# Editing a nanobody against an Aequorivita DUF3244 protein

Covering a greasy side chain is usually favorable, but covering a polar one costs it its water and calls for a replacement partner. The site on this target, a DUF3244 domain-containing protein from Aequorivita, poses both problems at once: leucine and methionine lie among charged and amide side chains on a surface of strands and loops.

Nothing here is measured; all structures and binding effects are computational predictions.

Target sequence: MKKLLTLIAFLLVSFVYGQENNNTDYSSTISMEPSEVSSSALLNFEFSDASTIKYIISRNDIDVSTKEISKNEGLQMVKADFSFLENGTYEIRFLIDEVEVKKIAFRKI

Starting nanobody: EVQLQASGGGFVQPGGSLRLSCAASGASLDDGIFGWFRQAPGKEREFVSAIVDGPEPEHYYADSVKGRFTISRDNSKNTVYLQMNSLRAEDTATYYCAWFDDSYTRQGKSYWGQGTQVTVSS

Computed backbone of the complex, before any changes:
């Protein structure tokens, strides 16, 4: 019983630790400039992996735009056109592999 | 075969100014996104400024440098500049220029110059 519980606990810790270690933390490597956008924003992806990145723009918890970016290997910047947005406060959420990895509040002006 | 040469770094006192240059060969600067990045020892590389092509070129700045740094370009020299004013100790870093191919083929790549050192110290 004691050795079995110790083995199970070790496997559970290894599984949880392995899962967390397999997830890359993108939150510090994704940014947007500026925070008050008149027409366009520059999205900055400061990580090396090639990825398909989805971003979702929402206002008051209602999605108003969804776009996909095919990021190549290496750091990459993308110009995003926000001229279609009404003035107001928004969130942009970034997803990699359908997991939200970053959320940024901005204002359209 | 894009090559970038960053230069203009040096030692400067707090409040001083420097102008960095990035000369490009093998690519036209009016065909992509040109950016400046910096990295201090023990820190992650961070965005500083970018200039983006379009009907009117667009200029972007990290919040920490807005009002102090100005990005510009000279297409006749295929060179991008970063004018850095009101320098602070926090601006001490190796500065890198980069060019991001903005092609629609999904084969766009980033190209990086060698760094130029900026040291702000009294």
């Amino acid at each position: 019983m004691k050795k079995l519980l110790t083995l199970i606990a070790f496997l559970l810790v290894s599984f949880v630790y392995g899962q967390e270690n397999n997830n890359t933390d993108y939150s510090s490597t994704i940014s947007m400039e500026p925070s008050e956008v008149s027409s366009s924003a520059l999205l900055n992806f400061e990580f090396s992996d090639a990825s398909t990145i989805k971003y979702i723009i929402s206002r008051n918890d209602i999605d108003v735009s969804t776009k996909e970016i095919s990021k190549n290997e290496g750091l990459q910047m993308v110009k995003a056109d926000f001229s279609f947005l009404e003035n107001g406060t928004y969130e942009i959420r970034f997803l990699i592999d359908e997991v939200e990895v970053k959320k940024i509040a901005f204002r359209k002006i | 075969e894009v090559q970038l040469q960053a230069s203009g770094g040096g030692f400067v006192q707090p409040g001083g100014s420097l102008r960095l240059s990035c000369a490009a060969s093998g690519a036209s600067l009016d065909d992509g996104i040109f950016g400046w990045f910096r990295q201090a020892p023990g820190k992650e590389r961070e965005f500083v400024s970018a200039i983006v092509d379009g009907p009117e070129p667009e200029h972007y700045y990290a919040d920490s440098v807005k009002g102090r740094f100005t990005i510009s370009r000279d297409n006749s020299k295929n060179t991008v500049y970063l004018q850095m004013n009101s320098l602070r100790a926090e601006d001490t870093a190796t500065y890198y220029c980069a060019w991001f191919d903005d092609s629609y083929t999904r084969q766009g790549k980033s190209y990086w110059g060698q760094g130029t050192q900026v040291t702000v110290s009294s």

Residues are numbered sequentially along each chain, without an antibody numbering scheme. Every edit is in the binder, and each variant is built on and compared with the best so far, called the working design.

Variant 1. I33L/F100W edits Ile33 in CDR1, which rests on target Met77, and Phe100 in CDR3, which lies against target Leu75, Gln76 and Met77. Relative to the starting design, the pair seems to leave complex formation about the same, and it is not kept. Leu33 adds a contact with target Leu42, while Trp100 retains only Met77, so gain and loss may cancel.

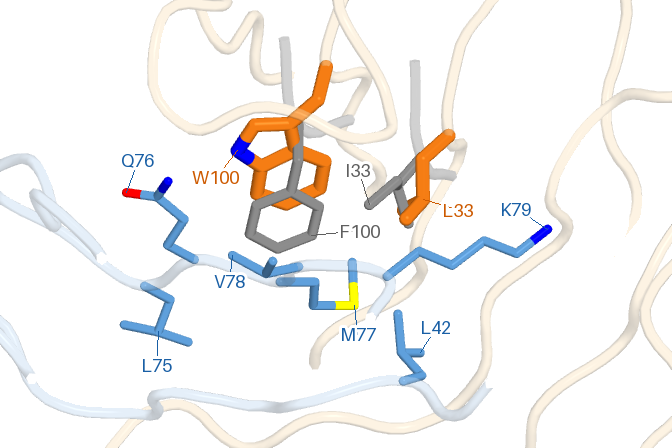
I33L/F100W, with old side chains in gray, new ones in orange, and target residues including Leu42, Leu75, Gln76 and Met77 in blue. Each close-up shows one of several predicted models, with close polar atoms joined by dashes; only those that persist from model to model count as bonds in the text.

Variant 2. F100K puts a flexible, charged side chain in place of the ring on target Leu75, Gln76 and Met77. The binder is predicted to bind much more tightly, and this becomes the working design. Lys100 lies along Gln76 and hydrogen-bonds to it, plausibly suiting that polar residue better than a ring can. The binder's framework contacts shift too: Phe37 reaches target Leu75, Glu44 meets target Ser28, and Phe47 trades target Met77 for Asn44.

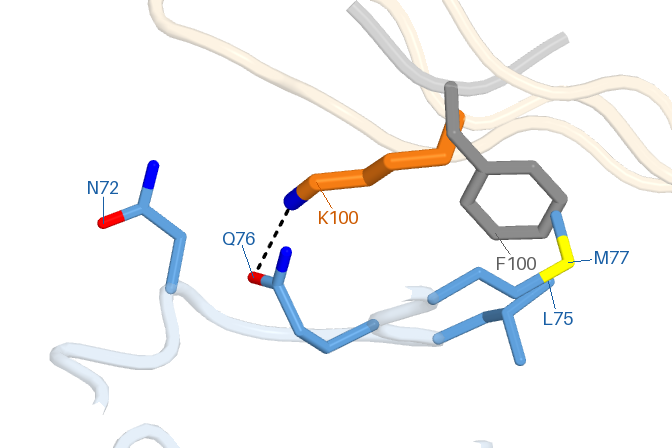
F100K beside target Asn72, Leu75, Gln76 and Met77.

Variant 3. A50L/E58R changes two CDR2 residues: Ala50, which grazes target Leu42, and Glu58, which lies against target Lys79 and forms a salt bridge with it. The pair is expected to weaken binding greatly and is dropped. No reliable bound arrangement emerges. Arginine would face a like charge and leucine may be too bulky, but the two effects cannot be separated here.

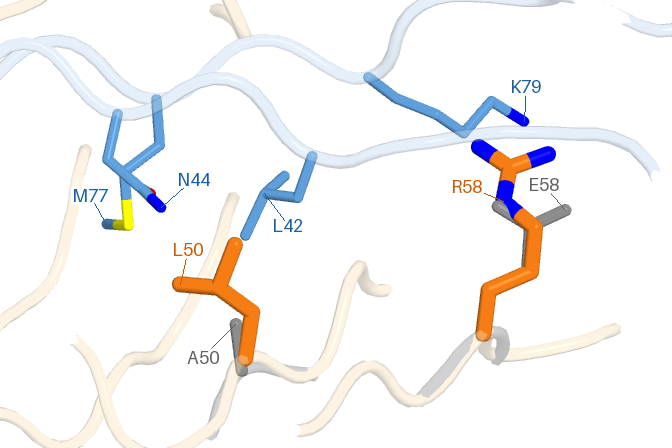
A50L/E58R laid onto the earlier design's pose, near target Leu42, Asn44, Met77 and Lys79.

Variant 4. A50V/A98V enlarges Ala50, at the edge of target Leu42, and CDR3's Ala98, which brushes target Leu75 and Met77. Against the working design, the pair seems to disfavor complex formation strongly and is discarded. The binder has no dependable placement. A light contact need not mean spare room, and either branched valine could crowd its neighbors.

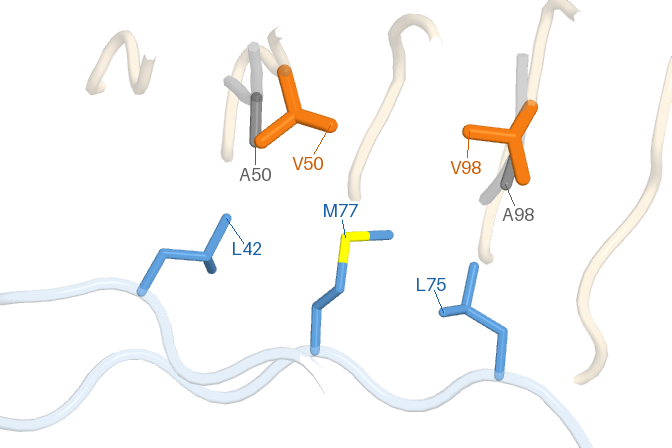
A50V/A98V with target Leu42, Leu75 and Met77.

Variant 5. E58D/K100F shortens the acid paired with target Lys79 and replaces the lysine bonded to target Gln76 with the original ring. In the model, the binder holds the target far more loosely, so neither edit stays. Asp58 makes no lasting contact, perhaps for lack of reach. Phe100 regains its old contacts without the hydrogen bond. Binder Val52 and Pro55 now meet Lys79, but a salt bridge between binder Arg45 and target Glu46 disappears.

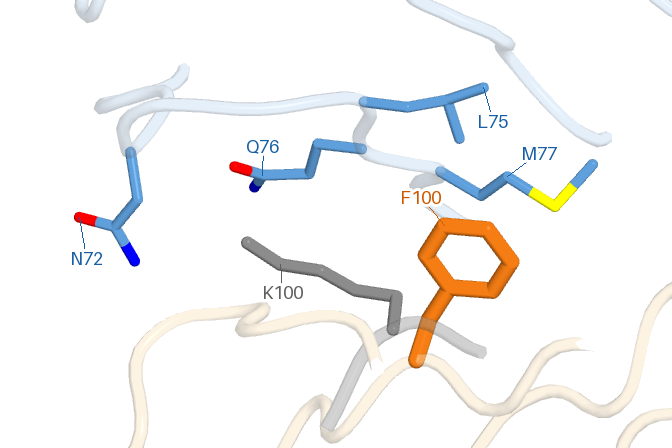
The K100F edit of this pair, with target Asn72, Leu75, Gln76 and Met77.

Variant 6. E58L alone swaps the partner of target Lys79 for a hydrocarbon of similar size. It is expected to weaken binding sharply and is set aside. No convincing complex forms in the model. Leucine could cover the lysine's carbon chain but cannot pair with its charge, which suggests that the salt bridge matters.

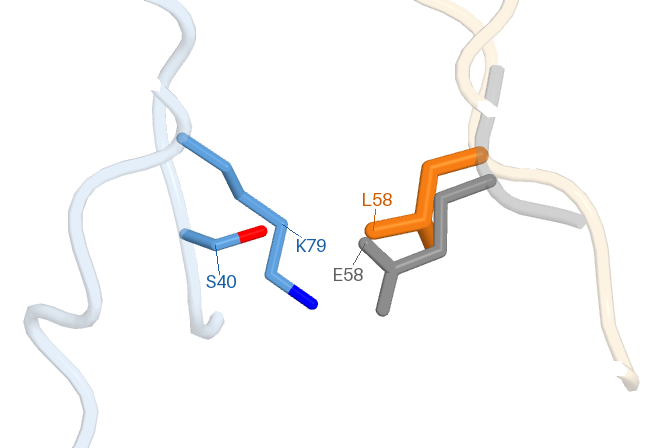
E58L near target Ser40 and Lys79.

Variant 7. S110H edits CDR3's Ser110, which sits against target Leu75 and hydrogen-bonds to its backbone. Compared with the working design, it seems to disfavor complex formation heavily and is not adopted. His110 bonds to the backbone of both Leu75 and Met77 and presses on Gln76 of the target. However, binder Lys100 leaves Gln76 for Met77, and binder Arg45 loses its salt bridge. The larger side chain apparently gains its contacts at the cost of more valuable ones.

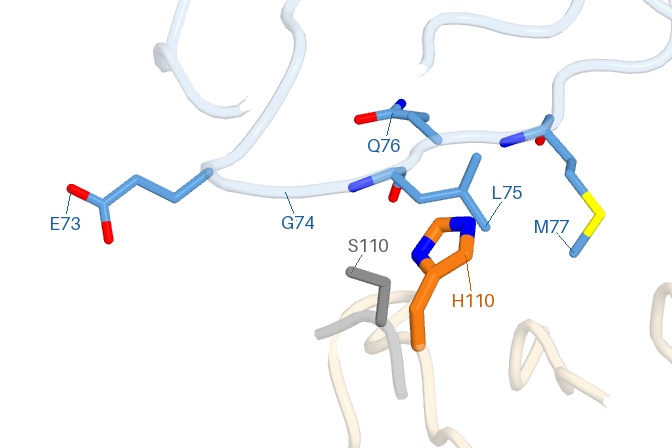
S110H with the target stretch from Glu73 to Met77.

Variant 8. E56D/D102E shortens an acid in CDR2 and lengthens one in CDR3, neither in steady contact with the target. The binder is predicted to bind more tightly, and both edits enter the working design. The new residues also stay clear of the target, although binder Asp63 gains a backbone hydrogen bond to target Glu33. The effect may be indirect, and neither edit can be credited alone.

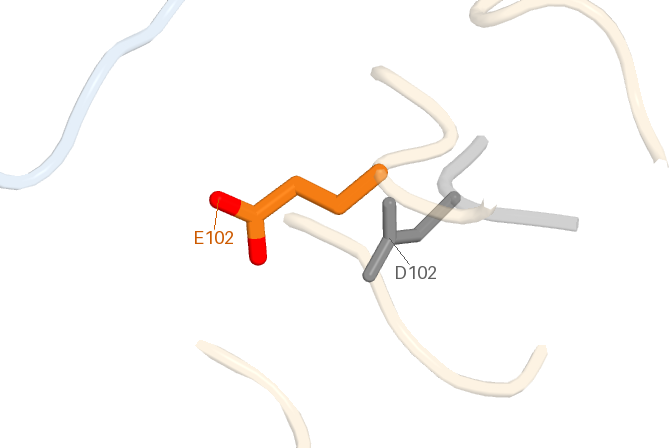
The D102E edit, with the old binder laid onto the new pose and no target residue close enough to draw.

Variant 9. G35M/E58Q adds a side chain at CDR1's Gly35, which just reaches target Met77, and neutralizes the acid facing target Lys79. The pair is expected to weaken binding severely and is dropped. The binder's position becomes uncertain. Glutamine keeps glutamate's shape but cannot form the salt bridge, while methionine may not fit where glycine does.

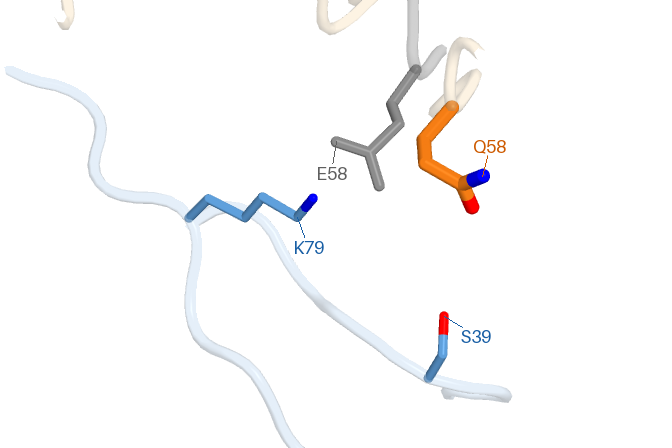
The E58Q edit of this pair, near target Ser39 and Lys79.

Variant 10. I33V/F34W trims Ile33, which rests on target Met77, and enlarges Phe34, which only skims it. Relative to the working design, the pair seems to disfavor complex formation greatly and is not kept. No trustworthy pose results. Valine may cover less of the methionine, or tryptophan may distort CDR1.

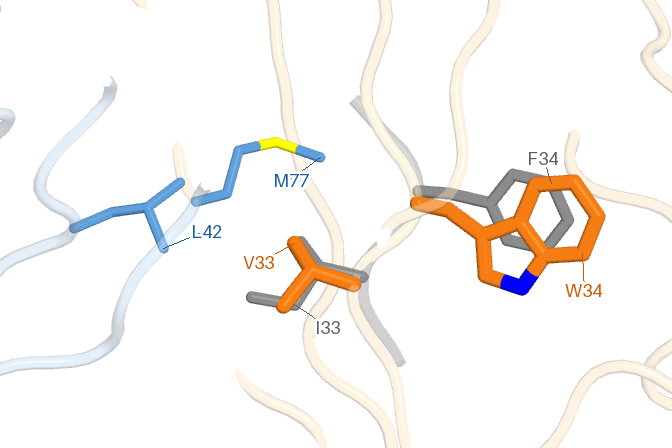
I33V/F34W with target Leu42 and Met77.

Variant 11. I33V/E58I combines the same trim beside target Met77 with a branched hydrocarbon in place of the acid at target Lys79. The binder is predicted to bind far more loosely, and the variant is discarded. It finds no well-defined placement. Losing the salt bridge could suffice, as E58L suggests, so the effect of Val33 remains unknown.

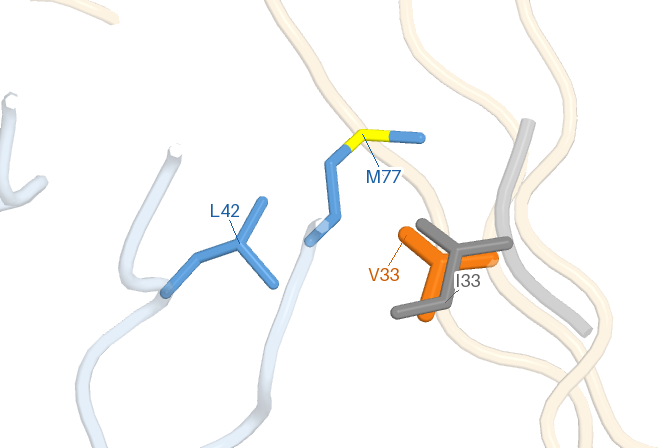
The I33V edit of this pair, with target Leu42 and Met77.

Variant 12. G35F alone places a ring where glycine makes marginal contact with target Met77. It is expected to weaken binding greatly and is set aside. The model offers no reliable complex. Although aromatic rings often pair well with methionine, this position probably lacks room for a large side chain, which would also fit the variant carrying G35M.

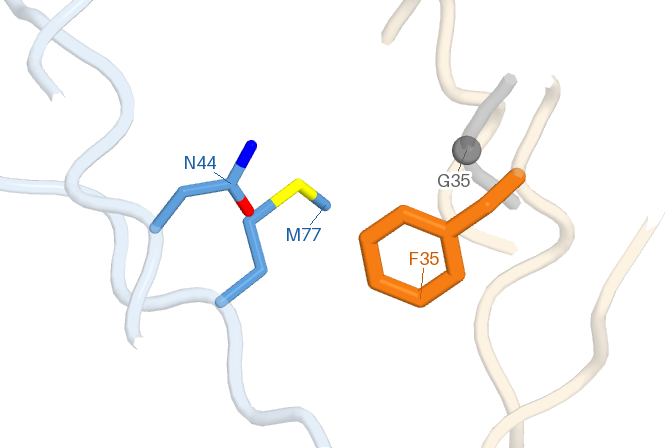
G35F near target Asn44 and Met77.

Variant 13. S110Y keeps a hydroxyl where serine bonds to the backbone of target Leu75, but mounts it on a ring. Against the working design, it seems to disfavor complex formation strongly and is not adopted. The bound arrangement is unresolved. Tyrosine's hydroxyl likely sits too far out to do serine's job, and its bulk may intrude.

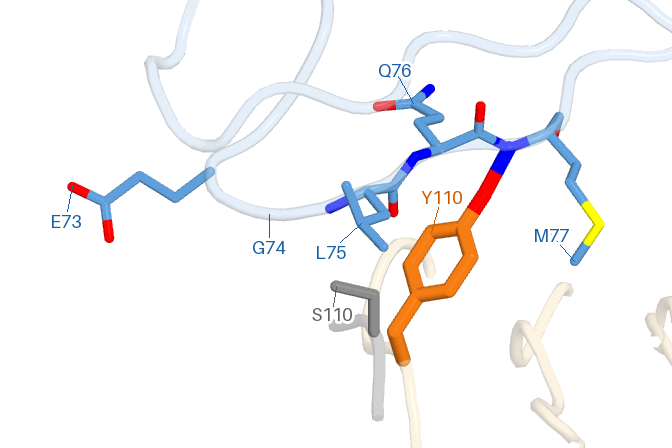
S110Y with the target stretch from Glu73 to Met77.

Variant 14. F34I replaces the CDR1 ring that skims target Met77 with a smaller, branched side chain. The binder is predicted to bind more tightly, and the edit joins the working design. Ile34 makes no steady target contact, so the contacts do not explain the gain. It may help the loop settle into a suitable shape.

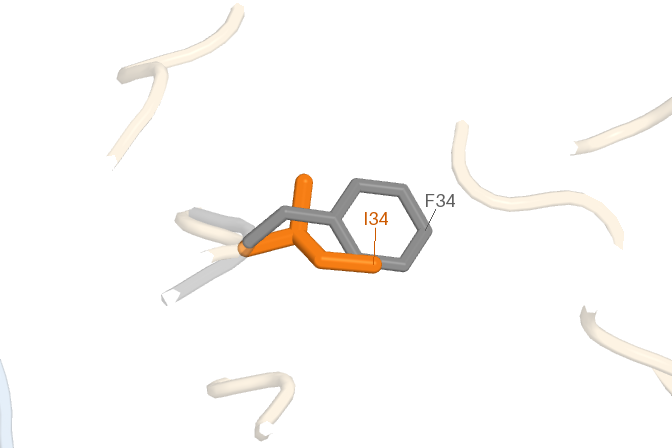
F34I, with no target residue close enough to draw.

Variant 15. A50V, now on its own, adds two methyl groups where alanine grazes target Leu42. It is expected to weaken binding sharply and is dropped. No dependable pose remains. Together with the earlier leucine and valine variants, this suggests that position 50 has little space to fill.

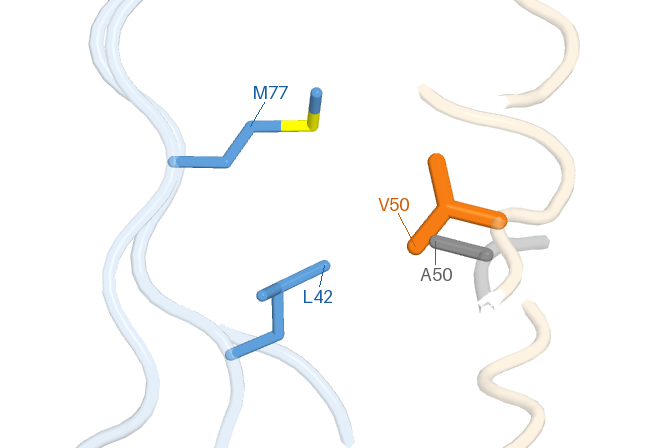
A50V with target Leu42 and Met77.

Variant 16. K100F, also alone, restores the ring in place of the lysine bonded to target Gln76. Relative to the working design, it seems to disfavor complex formation heavily, and lysine stays. The binder cannot be placed with confidence. This mirrors variant 2 and supports the inference that Gln76 prefers a hydrogen-bonding partner.

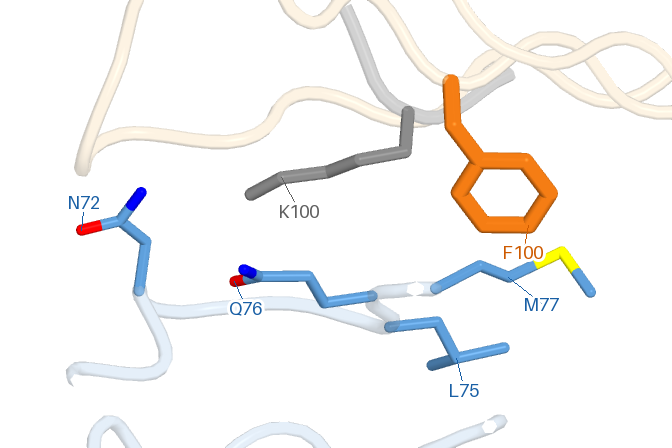
K100F with target Asn72, Leu75, Gln76 and Met77.

Variant 17. S110M replaces the serine bonded to target Leu75 with a long, nonpolar side chain. The binder is predicted to bind much more loosely, and the edit is not kept. Met110 lies on target Gln76 and Met77 without the backbone bond, and binder Arg45 trades its salt bridge to target Glu46 for contact with Leu75. As with histidine and tyrosine, excess size is a plausible cause.

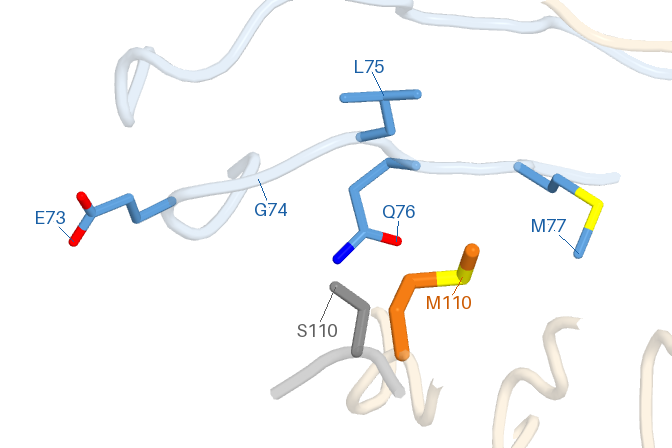
S110M with the target stretch from Glu73 to Met77.

The best design overall is variant 14, which carries F34I, E56D, F100K and D102E. Its interface is modelled with confidence, and it is predicted to bind far better than the starting nanobody.

Final nanobody: EVQLQASGGGFVQPGGSLRLSCAASGASLDDGIIGWFRQAPGKEREFVSAIVDGPDPEHYYADSVKGRFTISRDNSKNTVYLQMNSLRAEDTATYYCAWKDESYTRQGKSYWGQGTQVTVSS

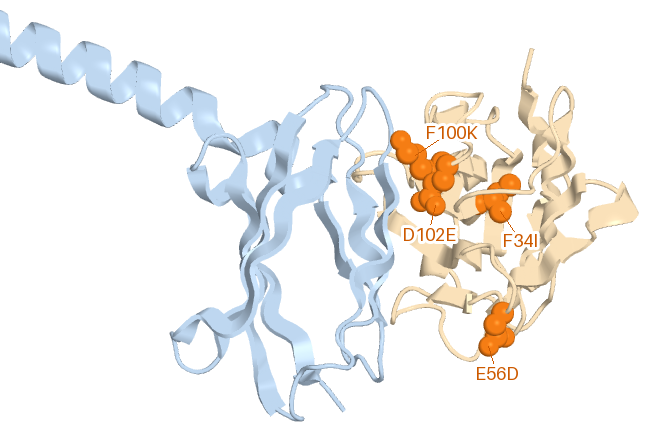
The final complex, with the target in pale blue, the binder in pale orange, and side chains that differ from the start as orange spheres.

For this target, the predictions favor a hydrophobic center with well-placed polar partners around it. Binder Ile33, Phe37, Phe47, Tyr60 and Trp112 together cover target Leu42, Leu75 and Met77, so the framework carries much of the interface. The favored polar partners are lysine at 100 for target Gln76, a full-length glutamate at 58 for target Lys79, and a small serine at 110 for the backbone of target Leu75. Binder Arg45 and Asp63, never edited, add a salt bridge to target Glu46 and hydrogen bonds to target Glu33 and Ser35.

Outside the direct contacts, the predictions favor isoleucine at 34 and the Asp56/Glu102 pair, for reasons that remain unclear. They argue against adding bulk at binder positions 35, 50 and 110, removing the charge at 58, or returning a ring to 100. Extra contacts appear to be worth little when they displace these polar pairings.